# Tuning a nanobody against a Fic-like protein, swap by swap

The target is a Methanofollis protein annotated as containing a Fic-like (filamentation induced by cAMP) C-terminal domain, and this sequence may be just one domain of it: MYLAEPLTIDAARGATEQVTEQVTEQVRRFLLCLTSGPLGRQEAMHCPGLSHRPTFLYDYLQPAIRAGFAGMTRPDAPTSPTQKYRLTAKGRAVIAAEGEK

The starting binder is a nanobody: QVQLVESGGGLVQAGGSLRLSCAASGFTLSRSIVYWYRQAPGKEREWVAAIVIRLGLTRYADSVKGRFTISRDNAKNTVYLQMNSLKPEDTAVYYCNVVVAGSNGRATEYWGQGTQVTVSA

This is the structural model for those sequences.
């Protein structure tokens, strides 16, 4: 997956409101995969059971990154062939609290 | 105050087994992801296993799949790492790492002091 320019969008932080948006089922499944440590693009896509790259990118990866739950291990080199994706501290908190009412 | 107490390390011959424990006090592990990491002399620390406590979801590094099992005992507020079919390459200091969910989506991270595992040929 390629990001044309470094992303500085902080959608989760920019929405300085008191309530964080609930995690979609798609994003939740992706974040659970990242509990195994950083994953490369193919592993990250295949773990939640996907093979269609646009679906993974737009429904799973980008929403997770935009919300601040996942991040790149090489944010300074977004097009790197060794790029991996990992849980952020915020993503870990969401998964640790999973299932709470 | 939070404390993590690791135990169960030791010297074992190749092919043997050990069970590591990570006992938490000062909070209940219910809102936690617990990781095991290891670091051999001269090597970078590497992830071994993880458990999402509320879900019972487990994940393993490829190098230990089928040999190691992470589990939880909620009544004892403790996580275990059962290590079977040990190899000399498993020799390392093993660390328990706990990520606890707090309010407002923040997480706090705690590390144990480590327990030595030595596997002789």
């Amino acid at each position: 997956m390629y990001l044309a320019e470094p992303l500085t969008i902080d959608a989760a932080r920019g929405a300085t409101e008191q309530v964080t948006e609930q995690v979609t089922e798609q994003v939740r499944r992706f974040l659970l995969c990242l509990t195994s440590g950083p994953l490369g693009r193919q592993e990250a896509m295949h773990c939640p059971g996907l093979s269609h790259r646009p679906t993974f990118l737009y429904d799973y990866l980008q929403p997770a990154i935009r919300a601040g739950f996942a991040g790149m291990t090489r944010p300074d080199a977004p097009t790197s062939p060794t790029q991996k994706y990992r849980l952020t501290a915020k993503g870990r908190a969401v998964i640790a609290a999973e299932g709470e009412k | 105050q939070v404390q993590l107490v690791e135990s169960g390390g030791g010297l074992v011959q190749a092919g043997g087994s050990l069970r590591l424990s990570c006992a938490a006090s000062g909070f209940t592990l219910s809102r936690s992801i617990v990781y095991w990491y290891r670091q051999a002399p001269g090597k970078e620390r590497e992830w071994v296993a993880a458990i999402v406590i509320r879900l019972g979801l487990t994940r393993y590094a490829d190098s230990v799949k089928g040999r190691f099992t992470i589990s939880r005992d909620n009544a004892k507020n403790t996580v275990y790492l059962q290590m079977n079919s040990l190899k000399p390459e498993d020799t390392a200091v093993y660390y328990c790492n706990v990520v606890v969910a707090g309010s407002n989506g923040r997480a706090t991270e705690y590390w144990g002091q480590g327990t030595q595992v030595t596997v002789s040929a």

The site is mostly helical. One stretch of the target offers L32, C33, T35 and S36. Another runs from the strand residue L87 through a helix carrying A89, R92, A93, I95, A96 and A97, and ends in a loop of E98, G99 and E100.

Every structure and binding effect here comes from computation, and none was measured. Residues are numbered sequentially along each chain, with no antibody numbering scheme. Each step swaps binder residues in the working design, the best one so far.

## 1. R59->S

R59, in CDR2, rests against the target's T35 and S36. R59->S likely disfavors complex formation, so arginine stays. The variant has no reliable pose, but serine may simply be too short to reach those residues.

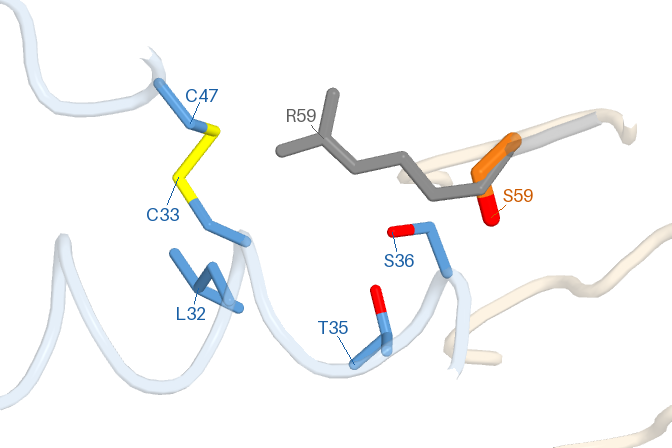
R59->S overlaid on the earlier pose near target T35 and S36, with the old side chain gray, the new one orange and target residues blue. In every panel, a dashed line is a polar contact in that particular model; the text follows the consensus of the predictions, so the two can differ.

## 2. A107->G

A107, in CDR3, sets its methyl group against the target's A93. Predicted binding after A107->G is on par with the working design, which is kept.

Glycine only grazes target A89 and A93, and the pose shifts. The binder's R54 loses a backbone hydrogen bond to target E98 but gains a salt bridge to E100, while the binder's E109 pairs with target R92. These changes may roughly cancel.

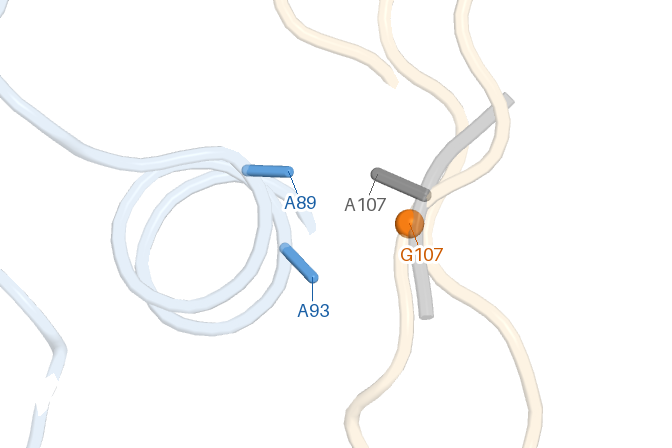
A107->G beside target A89 and A93.

## 3. R31->T/R54->I

R31, in CDR1, forms a salt bridge with the target's E100. R54, in CDR2, lies against target A97 and E100 and hydrogen-bonds to the backbone of E98 and G99.

Applied together, the swaps are predicted to be highly detrimental to binding, and both are dropped. No dependable pose emerges. Stripping positive charge from beside an acidic loop is a plausible cause, though the blame cannot be divided between the swaps.

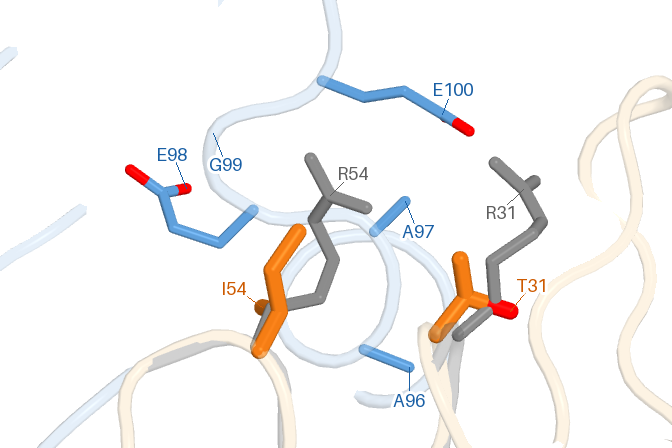
R31->T/R54->I overlaid on the earlier pose near target A97, E98, G99 and E100.

## 4. R54->Y

Here R54 changes alone, at its place against the target's A97 to E100. The computed call on R54->Y is worse, and arginine stays.

The model cannot place this variant with confidence. Tyrosine is large and can donate a hydrogen bond, but it probably cannot replace a flexible, positive side chain that offers several donors to the loop's backbone.

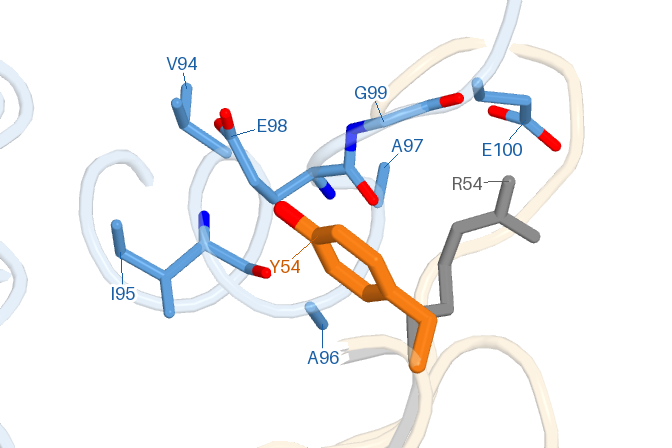
R54->Y overlaid on the earlier pose near target A97, E98, G99 and E100.

## 5. Y35->L

The binder's Y35, in CDR1, just brushes the target's T35, L87 and R92. In this model, Y35->L appears to leave the binder worse at binding, so it is discarded.

There is no trustworthy pose, and such light contacts explain little. The ring may fill space between the proteins or support neighboring binder residues.

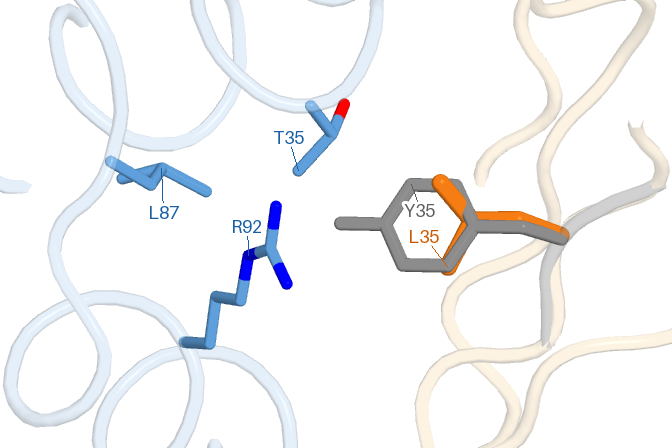
Y35->L overlaid on the earlier pose near target T35, L87 and R92.

## 6. L57->F/R59->I

In CDR2, L57 leans on the target's L32, and R59 on its T35 and S36. This pair of swaps has a neutral predicted influence on binding, and the working design is unchanged.

F57 still meets target L32, which the binder's L55 now reaches too. I59 keeps contact with S36 but not T35. Hydrophobic side chains seem tolerable here as a pair, although a gain at one position could mask a loss at the other.

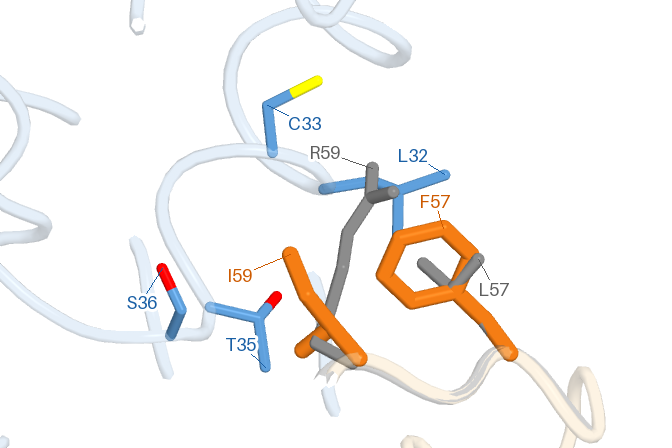
L57->F/R59->I near target L32, T35 and S36, with the old binder overlaid on the new pose.

## 7. L55->Y

L55, in CDR2, sits against the target's E98. L55->Y likely disfavors complex formation, and leucine is retained. With the pose uncertain, one can only suggest that a longer, rigid ring fits poorly beside the target's loop.

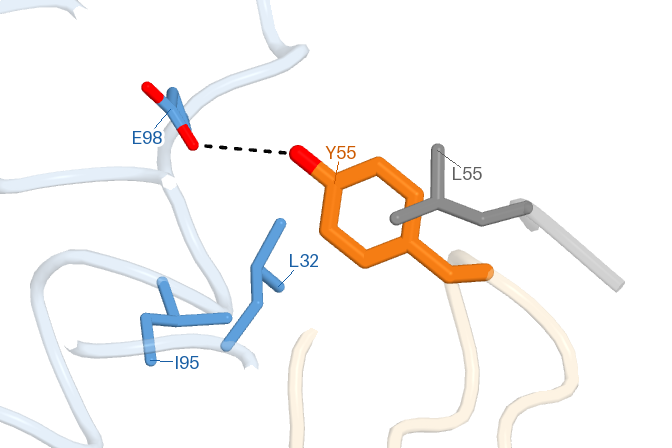
L55->Y near target L32, I95 and E98.

## 8. L57->Y/R106->G

L57 contacts the target's L32, while R106, in CDR3, only skims its A93. Predicted binding after L57->Y/R106->G is better, and this variant becomes the working design.

Y57 lies against target L32, G106 still skims A93, and the binder's A107 loses its packing on A93. The contacts show no obvious gain. A broader ring may cover L32 better, or removing arginine may help CDR3 settle, but this step cannot separate the two.

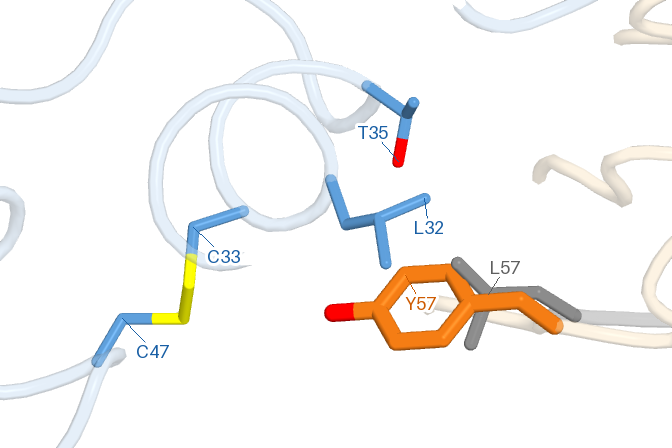
L57->Y beside target L32, C33 and T35.

## 9. V52->T

V52, in CDR2, makes a hydrophobic contact with the target's I95. Applied to this binder, V52->T is predicted to be detrimental, so valine stays.

Threonine has nearly the same shape but trades a methyl for a hydroxyl, and it makes only glancing contact with target L32 and I95. The binder's R54 loses its packing on target A97 and its hydrogen bond to E98, and R59 loses its packing on S36. New contacts from the binder's Y35, L55 and R59 apparently do not compensate. A polar group probably sits badly against I95.

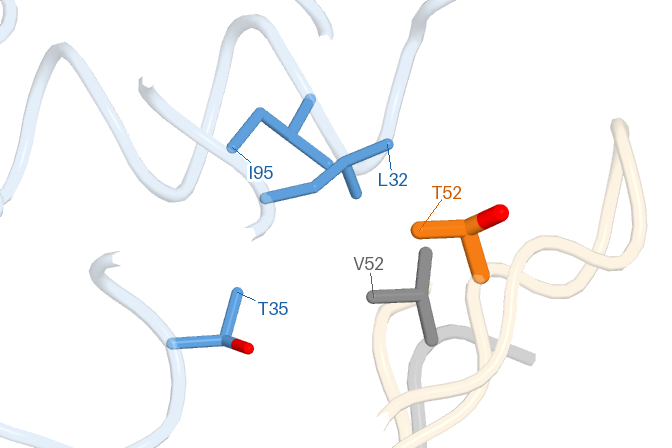
V52->T near target L32, T35 and I95.

## 10. I33->W/V52->I

The binder's I33, in CDR1, nestles against the target's R92, I95 and A96, with V52 also on I95. The computed call on I33->W/V52->I is far worse, and neither swap is kept.

No convincing pose is found. Both swaps add bulk around the same part of the helix, so crowding is a reasonable guess, though either could be responsible.

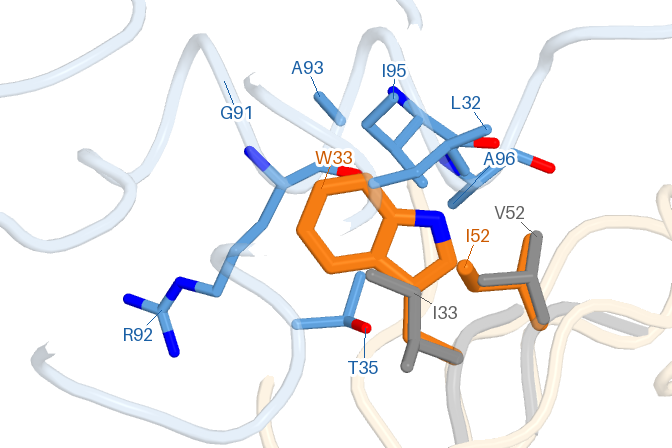
I33->W/V52->I overlaid on the earlier pose near target R92, I95 and A96.

## 11. R59->N

In the current working design, R59 hydrogen-bonds to the backbone of the target's C33 and to S36, which it also rests against. In this model, R59->N appears to leave the binder better at binding, and it is carried forward.

N59 exchanges those contacts for a hydrogen bond to target T35. A compact amide may suit that hydroxyl-bearing residue while losing less freedom on binding than arginine does. It also reaches farther than the serine of step 1, although that was tried in an earlier design.

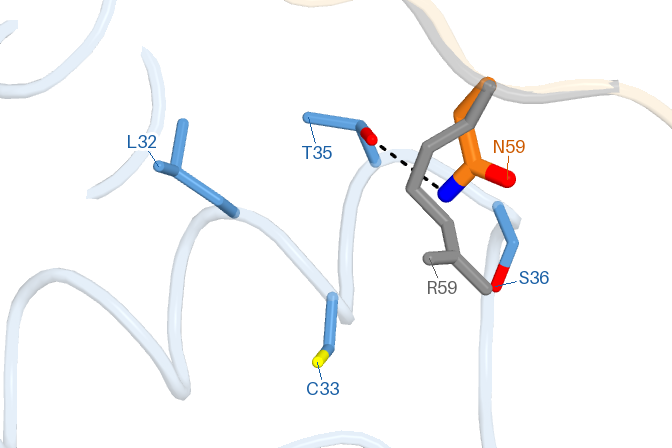
R59->N near target C33, T35 and S36, with the old binder overlaid on the new pose.

## 12. Y35->D

The binder's Y35 still lies at the edge of contact with target T35, L87 and R92. Y35->D strongly disfavors binding in the prediction and is set aside.

Aspartate does form a salt bridge with target R92, but the pose shifts. Since leucine also fared worse, the ring's size and shape probably matter more than a charge pair does.

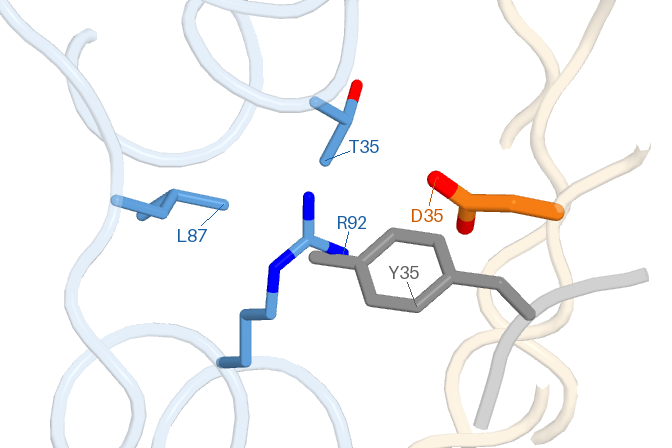
Y35->D near target T35, L87 and R92.

## 13. I33->P/E109->D

I33 lies across the target's R92, I95 and A96, and E109, in CDR3, lightly touches R92. I33->P/E109->D likely disfavors complex formation by a wide margin, so both are dropped.

The pose is unresolved. Proline could cost packing and disturb the backbone, while aspartate shortens the reach toward R92. Their separate effects are unknown.

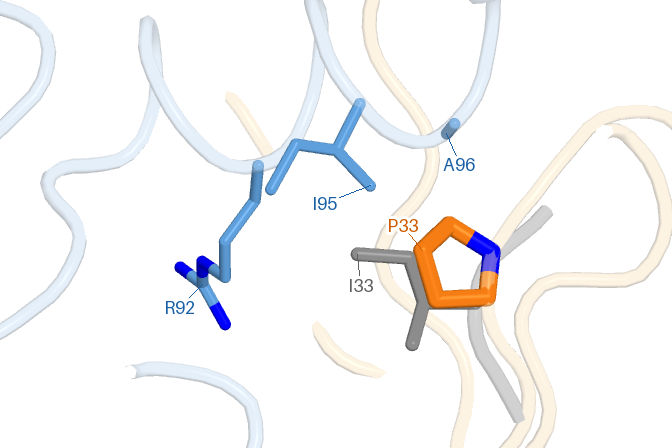
I33->P overlaid on the earlier pose near target R92, I95 and A96.

## 14. I33->V

This swap trims a single carbon from I33, which meets the target's R92, I95 and A96. Predicted binding after I33->V is far worse, and isoleucine stays.

Valine keeps I95 and A96 but no longer packs against R92, and a new salt bridge from the binder's E109 to R92 does not rescue it. Together with the variants containing tryptophan and proline, this suggests a spot closely matched to isoleucine.

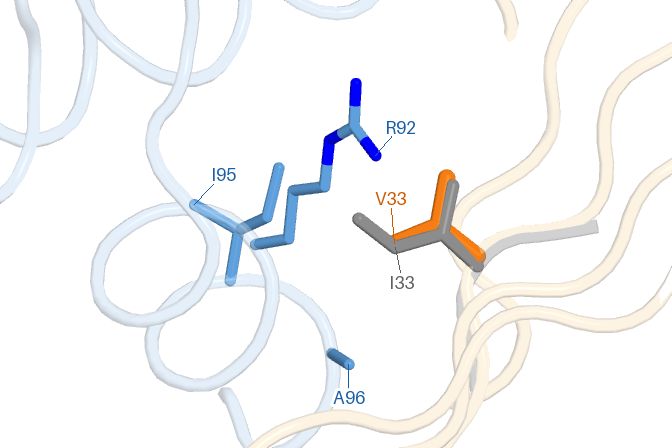
I33->V beside target R92, I95 and A96.

## 15. Y57->L/N104->G

Y57 covers the target's L32, while N104, in CDR3, has no consistent contact with the target. Together, these swaps are predicted to be very detrimental to binding and are not adopted.

The variant has no credible pose. Losing the ring on L32 is a natural suspect, but glycine could also loosen CDR3.

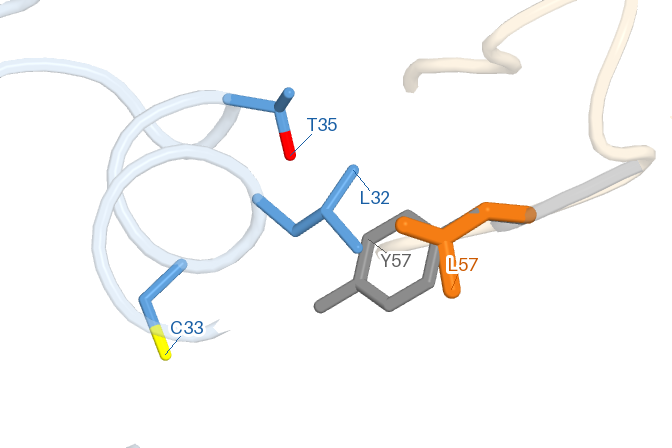
Y57->L overlaid on the earlier pose near target L32, C33 and T35.

## 16. G105->Q

G105, in CDR3, sits just within reach of the target's K90 and A93. The computed call on G105->Q is no real difference, so glycine remains.

Glutamine brushes target T20, A89, K90, A93 and V94 without settling on any of them. There seems to be room here, but little reward for this side chain.

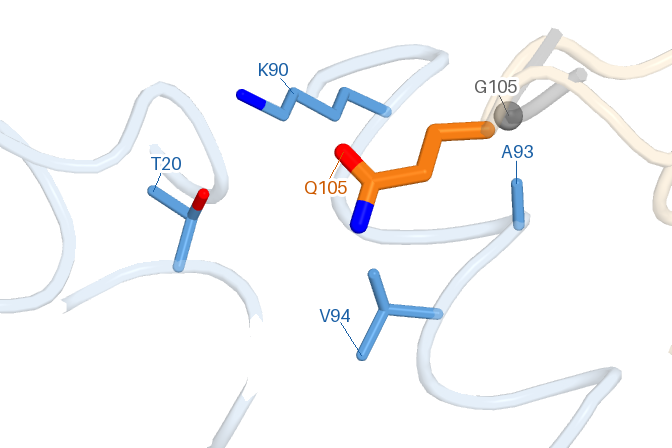
G105->Q near target T20, K90, A93 and V94.

## 17. Y57->L

This time Y57, on the target's L32, changes with N104 left in place. In this model, Y57->L appears to leave the binder much worse at binding, and tyrosine is kept.

Again the pose is uncertain. This swap alone is enough for a large loss like that of step 15, and it supports a role for tyrosine in step 8. The ring probably covers L32 better than leucine can, at least with N59 nearby.

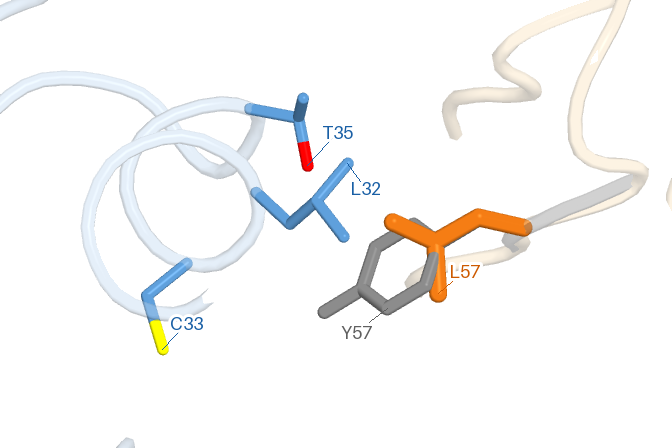
The single swap Y57->L overlaid on the earlier pose near target L32, C33 and T35.

## 18. V99->S

The binder's V99, in CDR3, presses against the target's R92. V99->S is predicted to favor binding, and it joins the working design.

Serine keeps that contact and adds a hydrogen bond to R92. The binder's E109 also forms a salt bridge with R92, and A107 settles against target A89. A small hydroxyl plausibly suits the arginine's charged tip better than valine does. The E109 bridge also appeared in steps 2 and 14 with no gain, so it is unlikely to be the whole explanation.

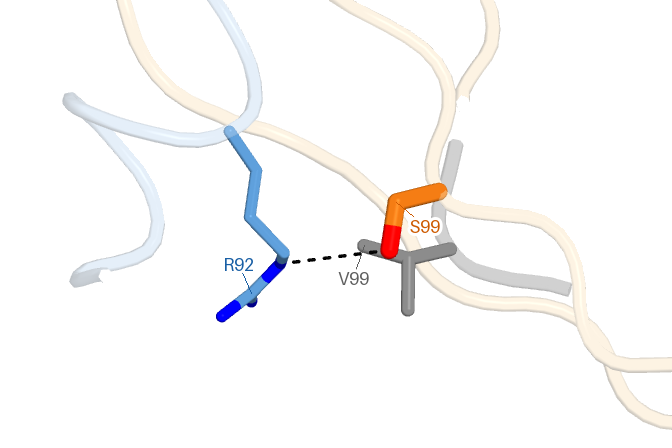
V99->S beside target R92.

## The final design and what the target wants

The best design overall carries L57->Y/R59->N/V99->S/R106->G: QVQLVESGGGLVQAGGSLRLSCAASGFTLSRSIVYWYRQAPGKEREWVAAIVIRLGYTNYADSVKGRFTISRDNAKNTVYLQMNSLKPEDTAVYYCNVSVAGSNGGATEYWGQGTQVTVSA

Its predicted binding is far better than that of the starting nanobody, and the modelled interface is moderately confident.

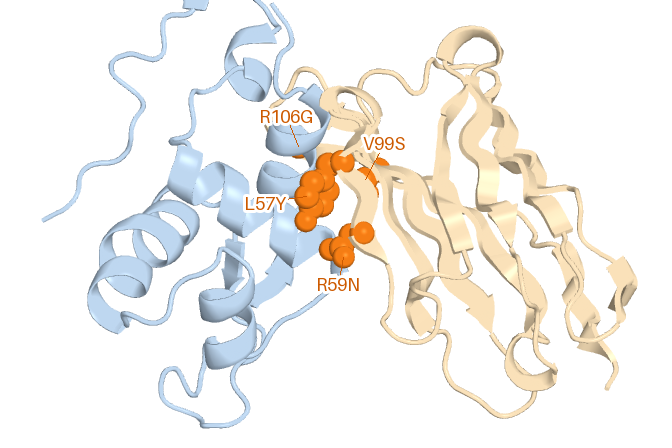
The final complex, with the target pale blue, the binder pale orange and side chains that differ from the start as orange spheres.

The predictions favor a snug hydrophobic center, with binder I33 against target R92, I95 and A96, and V52 against I95. Beside it, they favor tyrosine at binder position 57 over target L32, and asparagine at 59 for a hydrogen bond to target T35.

At the target's acidic loop, they favor keeping the binder's arginines, with R31 pairing with E100 and R54 bonding to the backbone of E98 and G99. Only R54 was tested alone. Around target R92, they favor a small polar serine at binder position 99, accompanied by E109. Binder positions 105 and 107 look more forgiving, and the value of G106 was never isolated.

The predictions argue against shrinking I33, adding bulk at 33 and 52 together, making 52 polar, putting tyrosine at 54 or 55, or returning 57 to leucine. They also favor keeping the binder's Y35 despite its light contacts, even over a replacement that forms a salt bridge.